A proline near the N-terminus of the target, a metal-dependent HD superfamily phosphohydrolase from Chitinophaga, offered a binder an exposed nonpolar ring to rest against. It belonged to a largely helical site with hydrophobic patches bordered by charged residues.

Target sequence: MKSHPLFYVWESLLSNYTNDESLVQEGFNSILAHYSESHRYYHNLDHVQTLLVFIDEYNHLVHDLEALQLAVFFHDIIYDVQRADNEERSALVATQFLEQTSYPAEKIARVSAYIRATKSHENPNGDADLDCFLDFDLFILSGPERMYQTYAKNIRKEYGIYPDTVYVPGRKKILQYFLDQPSIYKTAGFRERFDTVAKENIHRELEKLSL

Starting minibinder, 94 residues: MVERHLRIVLEGDERKRERFDEALERFRGFSPEVARLLAAVELASEYLEKIPDPEIARAAIRILLAAKLEVELEVEDEEEREYLLRFVRERAER

Structure prediction before any mutation:
């Protein structure tokens, strides 16, 4: 039976920490099911795949590749637009799964912290791997205009239960938060190449939202 | 992104290069860059069906995973981009 290409990445990653083939398969089935939920237009399996591609492209900057890969698989596994604690719940799912393996407890705590950091995209402790992870998660803001427009449209669809009178102020607040930061991106490479483009894209969306 | 992994797949293997060249010929109606992308995706999909050695399998998977993003970033023409994304998805699901 054919396997999803992401299963190969998942299986290879978990093979170091468990011989339980059922656990590995059930873990992936859960990941696939959550990221395939019908309300996910952006925060779906394509999002996971994109982040894994970035980890591979920038692996020379990453100290603990496996921790970032695990964080990617789990970081949006819980996604409910009506909740304010999706990242905390996603981190708990990751912890509960990894505790069933030999993955070291201190690294489980690290993965959990990385997932929780995606709520605000802050890194006060200066963890270099977290800088990479947060930049990869926010790369979409710097995409070509057509790619940004698709992203913004998909986010609107995910928040489809809210009328524009609720959605628009909330979206403006989030976008303004990113503009108010000294820079959107934390790594020197992303900052140099992508900060300006991301800000241009955000300003373009803000203008549309004000009409 | 794809090119880096393609080099691993083709390294030192005349049969793989020959199969890659055959795939390139089938896609000669596209620009050279797009033809290479399509041929790489086709080759990666074919090798995963044939239970390759672990290093080749890893590179082939990385081609399939990276191809979607590379198309989204690099292909400007909407009609061509849509075709390529469909082609990539079909091969990754194979």
């Amino acid at each position: 039976m054919k396997s999803h290409p992401l299963f190969y990445v998942w299986e290879s990653l978990l093979s170091n920490y468990t011989n339980d083939e059922s656990l590995v398969q059930e873990g992936f089935n859960s990941i696939l099911a959550h990221y395939s939920e019908s309300h996910r237009y952006y925060h779906n399996l394509d999002h996971v795949q994109t982040l894994l591609v970035f980890i591979d492209e920038y692996n020379h900057l990453v100290h603990d590749l496996e921790a970032l890969q695990l964080a990617v698989f789990f970081h949006d596994i819980i996604y409910d637009v009506q909740r304010a604690d999706n990242e905390e719940r996603s981190a708990l799912v990751a912890t509960q799964f990894l505790e069933q393996t030999s993955y070291p407890a201190e690294k489980i705590a690290r993965v959990s912290a990385y997932i929780r950091a995606t709520k605000s995209h802050e890194n006060p402790n200066g963890d270099a791997d977290l800088d990479c992870f947060l930049d990869f998660d926010l790369f979409i803001l710097s995409g070509p205009e057509r790619m940004y427009q698709t992203y913004a449209k998909n986010i609107r669809k995910e928040y489809g239960i809210y009328p524009d009178t609720v959605y628009v102020p909330g979206r403006k607040k989030i976008l303004q938060y990113f503009l108010d930061q000294p820079s959107i991106y934390k790594t020197a490479g992303f900052r140099e190449r992508f900060d300006t483009v991301a800000k241009e894209n955000i300003h373009r969306e803000l203008e549309k939202l004000s009409l | 992104m794809v090119e880096r992994h393609l080099r691993i797949v083709l390294e030192g293997d005349e049969r793989k290069r020959e199969r890659f060249d055959e795939a390139l010929e089938r896609f000669r109606g596209f620009s050279p860059e797009v033809a290479r992308l399509l041929a790489a995706v086709e080759l990666a999909s074919e090798y995963l069906e044939k239970i390759p050695d672990p290093e080749i399998a890893r590179a082939a998977i990385r081609i399939l995973l990276a191809a979607k993003l590379e198309v989204e970033l690099e292909v400007e023409d909407e009609e061509e981009r849509e075709y390529l994304l469909r082609f990539v998805r079909e091969r990754a699901e194979r």

Nothing was measured in a lab, so every structure and outcome here is a computed prediction.

Binder helix 4 made most of the starting interface. Its I61 lay against target P5 and Y8, L65 against target P5, L6 and Q49, L69 against target T50, V53 and F54, and L73 against target F139, P144 and M147. Binder K68 formed a salt bridge with target D46, binder R62 with target D56, and binder R4 with target D56 and E57. Each mutant was built on the current lead, initially this design.

E49D/A92M was predicted to make the binder bind better. In binder helix 5, alanine had only grazed target P5, whereas the longer methionine packed against its ring. Binder D49, in a loop, brushed target K2, and neighbouring binder L48 settled against target Y8. Extra nonpolar packing plausibly helped, though neither replacement was isolated. Both were carried forward.

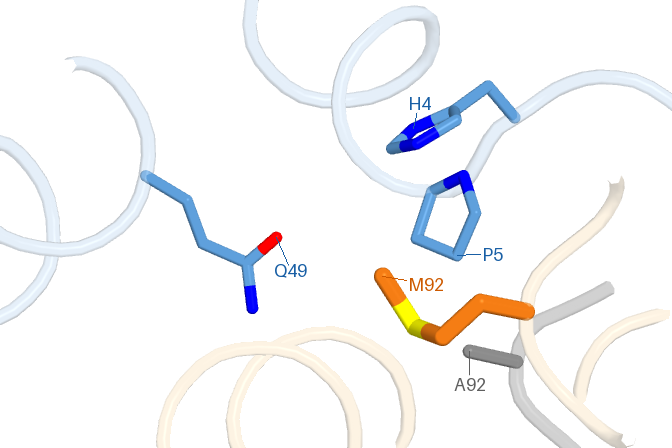
A92M near target H4, P5 and Q49, with the old side chain gray, the new one orange and target residues blue. Each close-up shows one of several predicted models, with close polar atoms joined by dashes; the discussion ignores those that don't recur across predictions.

With I61M/K68Y, predicted affinity fell, and the pair was dropped. Methionine kept isoleucine's contacts with target P5 and Y8, but tyrosine gave up lysine's packing and salt bridge with target D46, only skimming it and target Q49. Binder R89 picked up a bridge to that aspartate, while binder A66 and L73 lost target V53 and P144, respectively. Either replacement could have disturbed the fit of helix 4.

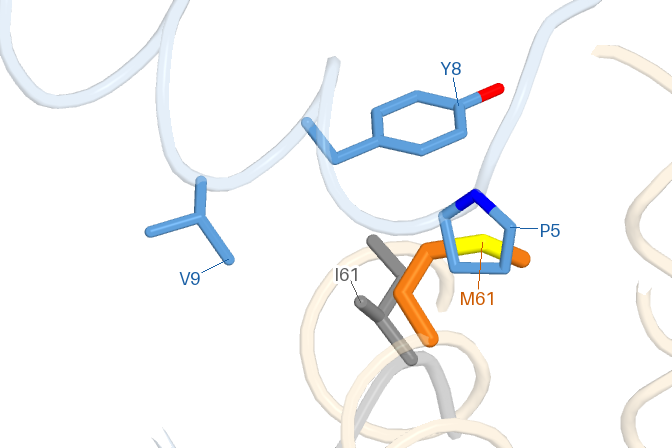
I61M beside target P5, Y8 and V9.

Tighter binding was computed for R4E/R62Q, which became the current lead. Binder position 4, in helix 1, lost its salt bridges and its hydrogen bond to the backbone of target D56, and now put a negative charge near target E57. Binder Q62 still lay against target D56, without arginine's salt bridge. These contacts did not explain the gain.

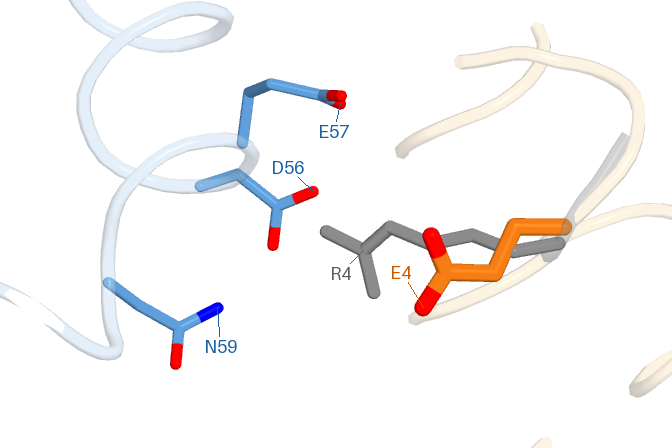
R4E with target D56, E57 and N59.

Compared with the current lead, Q62R/K68G showed a loss of predicted affinity and was discarded. Arginine restored the bridge to target D56, but glycine left no steady contact with target D46 and may have loosened helix 4. The restored charge pair was not enough to preserve the modelled binding.

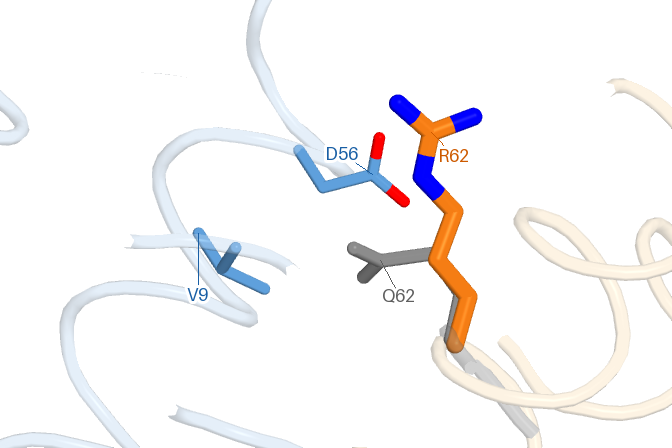
Q62R alongside target V9 and D56.

E72D yielded a binder predicted to be about equivalent to the current lead, and was not kept. The shorter acid in helix 4 preserved the backbone hydrogen bond with target R146 and the packing against target M147. Binder K68 lost its salt bridge to target D46, hinting that this bridge was dispensable.

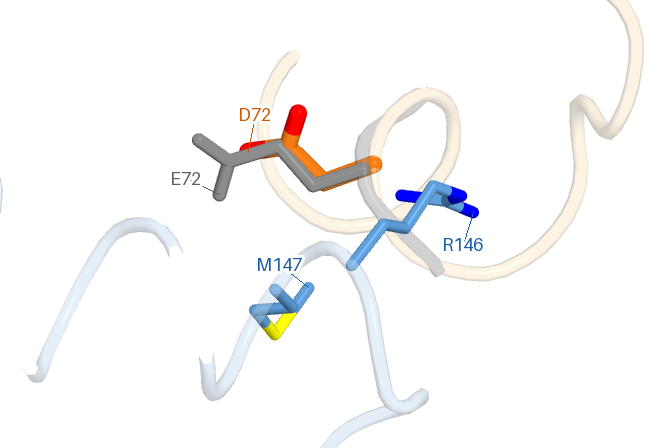
E72D next to target R146 and M147.

E72Q left modelled binding about where it was, so the current lead stood. Neutral glutamine made the same contacts with target R146 and M147. The charge at binder position 72 apparently mattered little, as would suit a hydrogen bond made through backbone.

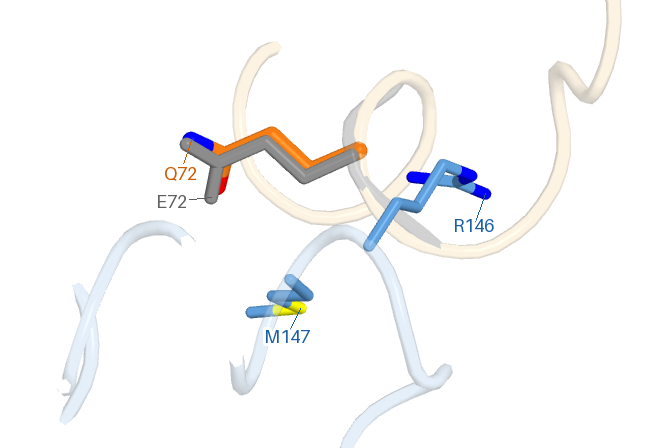
E72Q with target R146 and M147.

K68P made the binder bind worse in the prediction and was rejected. Lysine's packing and salt bridge with target D46 gave way to a glancing contact with target Q49. Proline also lacks the amide hydrogen that a helix uses, so distortion of helix 4 may have added to the lost packing.

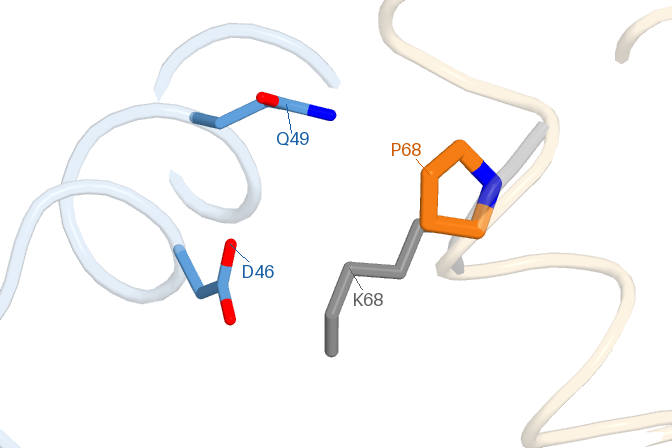
K68P near target D46 and Q49.

With I61A/A66R, expected affinity dropped, and neither replacement stayed. Alanine still met target P5 but no longer reached target Y8. Arginine kept the contact with target V53 and added salt bridges to target D56 and E57, while binder L65 lost its backbone hydrogen bond with target Q49. Lost packing or crowding by arginine may have outweighed the new contacts.

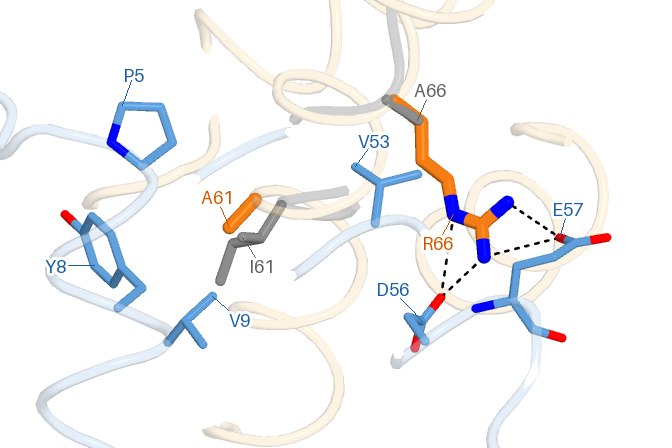
A66R and I61A among target P5, Y8, V9, V53, D56 and E57.

Weaker binding was computed for R81G/M92T, so both helix 5 replacements were left behind. Binder R81 had packed against target R146 despite their like charges. Glycine removed that contact, and binder E72 and V75 lost their backbone hydrogen bonds to the same arginine. Threonine still touched target P5, making R81G the more obvious, though unproven, cause.

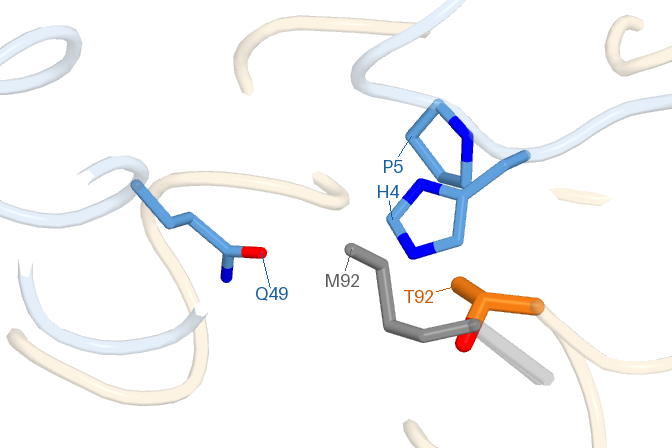
M92T beside target H4, P5 and Q49.

Against the current lead, D49S showed a large loss of predicted affinity, and aspartate was retained. By this stage binder D49 was hydrogen-bonded to target Y8, whereas serine made no steady contact. A carboxylate is a good acceptor for a tyrosine hydroxyl, and serine probably lacked the reach or charge to substitute.

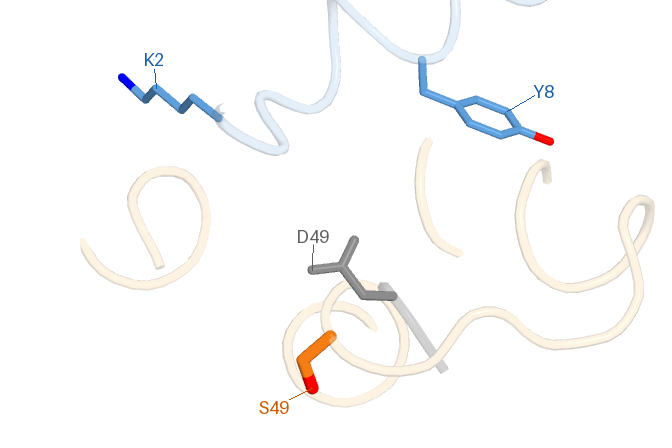
D49S with target K2 and Y8.

R94G yielded a tighter predicted binder and joined the current lead. The binder's C-terminal arginine had only grazed target S3, and glycine made no lasting contact. Elsewhere, binder S45 gained a backbone hydrogen bond with target K2, binder L48 packed against that lysine, and binder D49 against target Y8. The benefit seemed indirect, perhaps from letting the target's N-terminus settle closer.

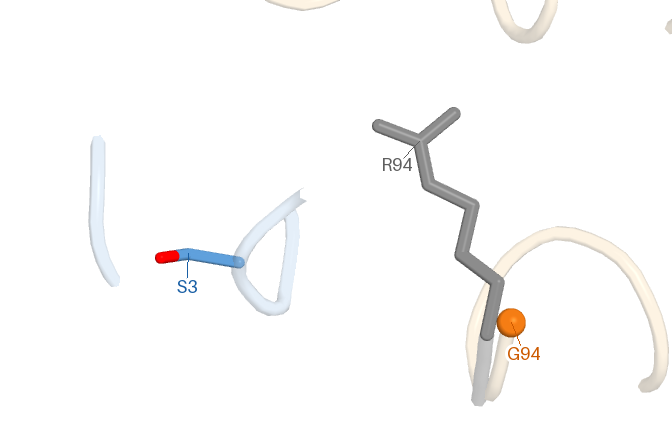
R94G near target S3.

L65N shifted modelled binding sharply for the worse and was dropped. Leucine, midway along helix 4, had packed against target P5, L6 and Q49. Asparagine kept target P5 and hydrogen-bonded to target Q49, but lost target L6. A polar amide was apparently a poor substitute in this hydrophobic patch.

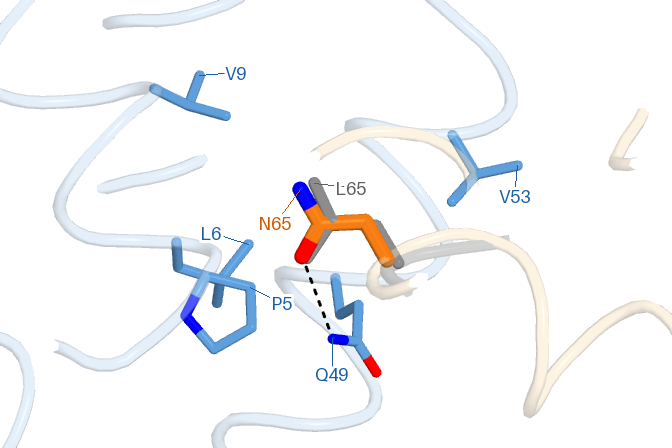
L65N among target P5, L6, V9, Q49 and V53.

S45Q/V75Y was predicted to make little difference to binding and was not adopted. Glutamine in binder helix 3 kept serine's backbone hydrogen bond with target K2. Tyrosine, in a binder loop, made a backbone hydrogen bond with target R146, which valine had only brushed. Binder E46 also bonded to target K2, but binder I61 lost target P5, so gains and losses may have cancelled.

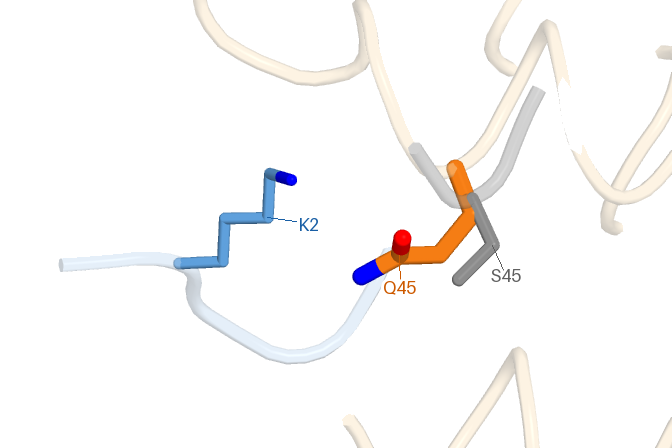
S45Q beside target K2.

With E72Q/L73V, predicted affinity fell steeply, and the current lead stayed. Glutamine again preserved its contacts. The shorter valine kept target F139 and M147 and gained a backbone hydrogen bond with target R146, but missed target P144. Distant contacts with target K2 also disappeared. Since E72Q alone had been neutral earlier, L73V was the likely cause, perhaps through poorer reach and lower helix propensity.

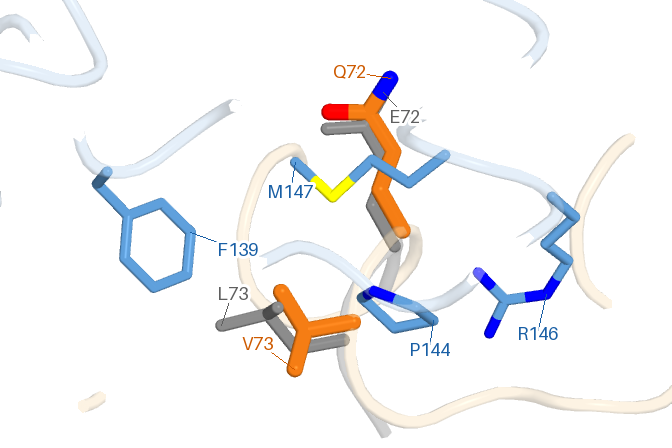
L73V and E72Q with target F139, P144, R146 and M147.

Much weaker binding was computed for L65A/E76V, which was discarded. Alanine merely skimmed target Q49 and V53, giving up leucine's packing, and binder L48 came away from target K2 and Y8. Valine, in a binder loop, lost only a faint contact with target R146. Together with L65N, this pointed to the missing leucine without excluding a cost from E76V.

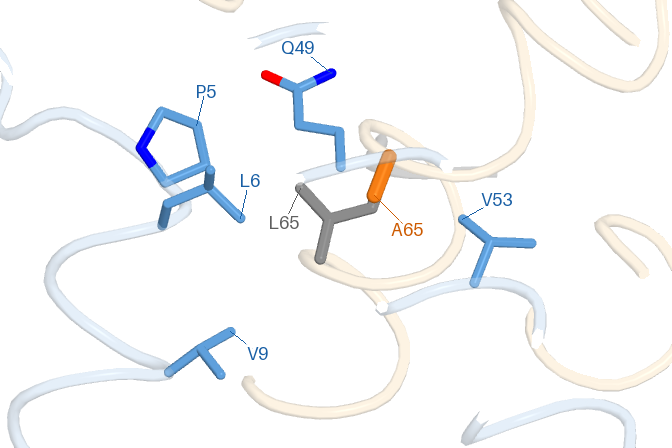
L65A among target P5, L6, V9, Q49 and V53.

Relative to the current lead, L64K/L69H showed a large loss of predicted affinity and was rejected. Binder L64 had rested on target P5, and binder L69 on target T50 and F54. The mutant could not be placed reliably, so its contacts were unknown. Putting polar side chains on this hydrophobic face of helix 4 plausibly undermined the interface.

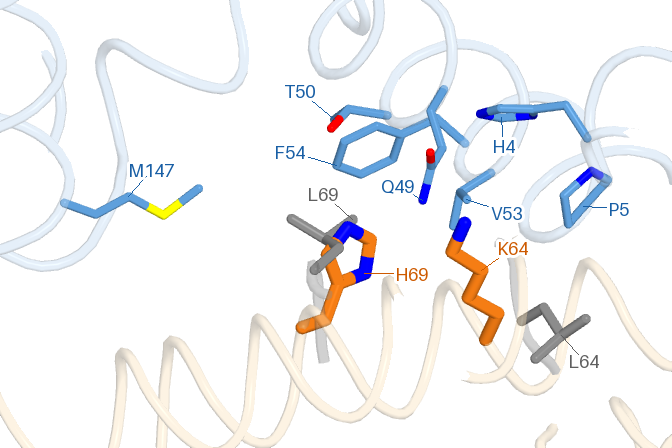
L69H and L64K laid onto the earlier design's pose, with target H4, P5, Q49, T50, V53, F54 and M147.

Q62L yielded a far looser predicted binder, so glutamine remained. Leucine still lay against target D56, but binder L65 lost its backbone hydrogen bond with target Q49. Covering a carboxylate with a nonpolar side chain can displace water without offering a polar partner, which may have been the cost.

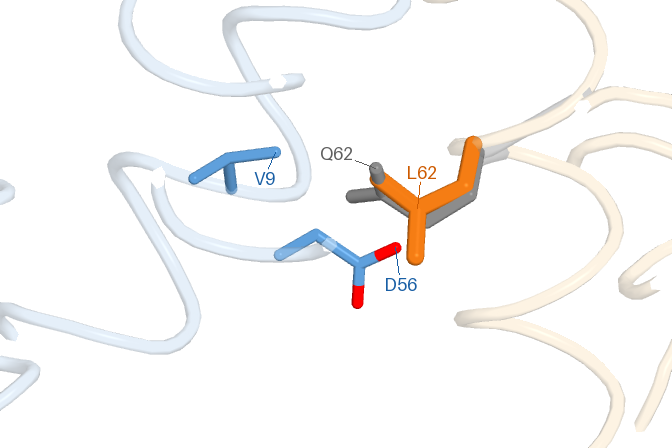
Q62L next to target V9 and D56.

L48Y/M92A left computed binding roughly unchanged and was not carried forward. Tyrosine in the binder loop kept target K2 and Y8, reached target P5 and hydrogen-bonded to the backbone of target S3. Meanwhile alanine scarcely met target P5, and binder L65 lost that proline. One replacement may have offset the other.

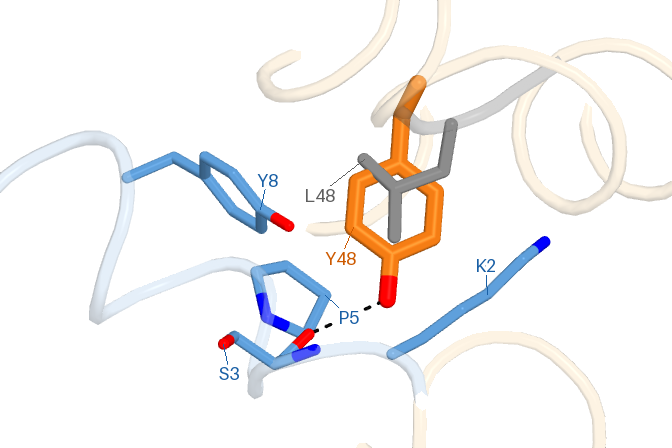
L48Y with target K2, S3, P5 and Y8.

The best design overall carried R4E/E49D/R62Q/A92M/R94G. It was predicted to bind far better than the start, with a confidently modelled interface.

Final sequence: MVEEHLRIVLEGDERKRERFDEALERFRGFSPEVARLLAAVELASEYLDKIPDPEIARAAIQILLAAKLEVELEVEDEEEREYLLRFVRERMEG

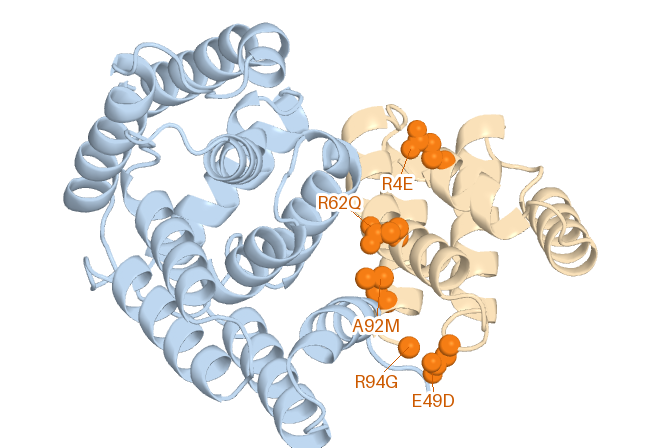
The final complex, with the target pale blue, the binder pale orange and side chains that differ from the start as orange spheres.

For this target, the predictions favored a hydrophobic face on binder helix 4: I61, L64 and L65 around target P5, L6 and Y8, L69 on target T50 and F54, and L73 reaching target F139, P144 and M147. The case for leucine was clearest at binder position 65, followed by 73. Around that face, they favored binder D49 against target Y8, polar Q62 over leucine beside target D56, and K68 packed against target D46, though its salt bridge seemed optional. Glycine did better than arginine at binder position 94. Binder M92 on target P5 and binder R81 on target R146 had support only from paired replacements, while binder position 72 accepted glutamate, aspartate or glutamine.

The predictions argued against shrinking the central hydrophobic side chains or making them polar, putting proline into helix 4, and trading packing for extra salt bridges to target D56 and E57.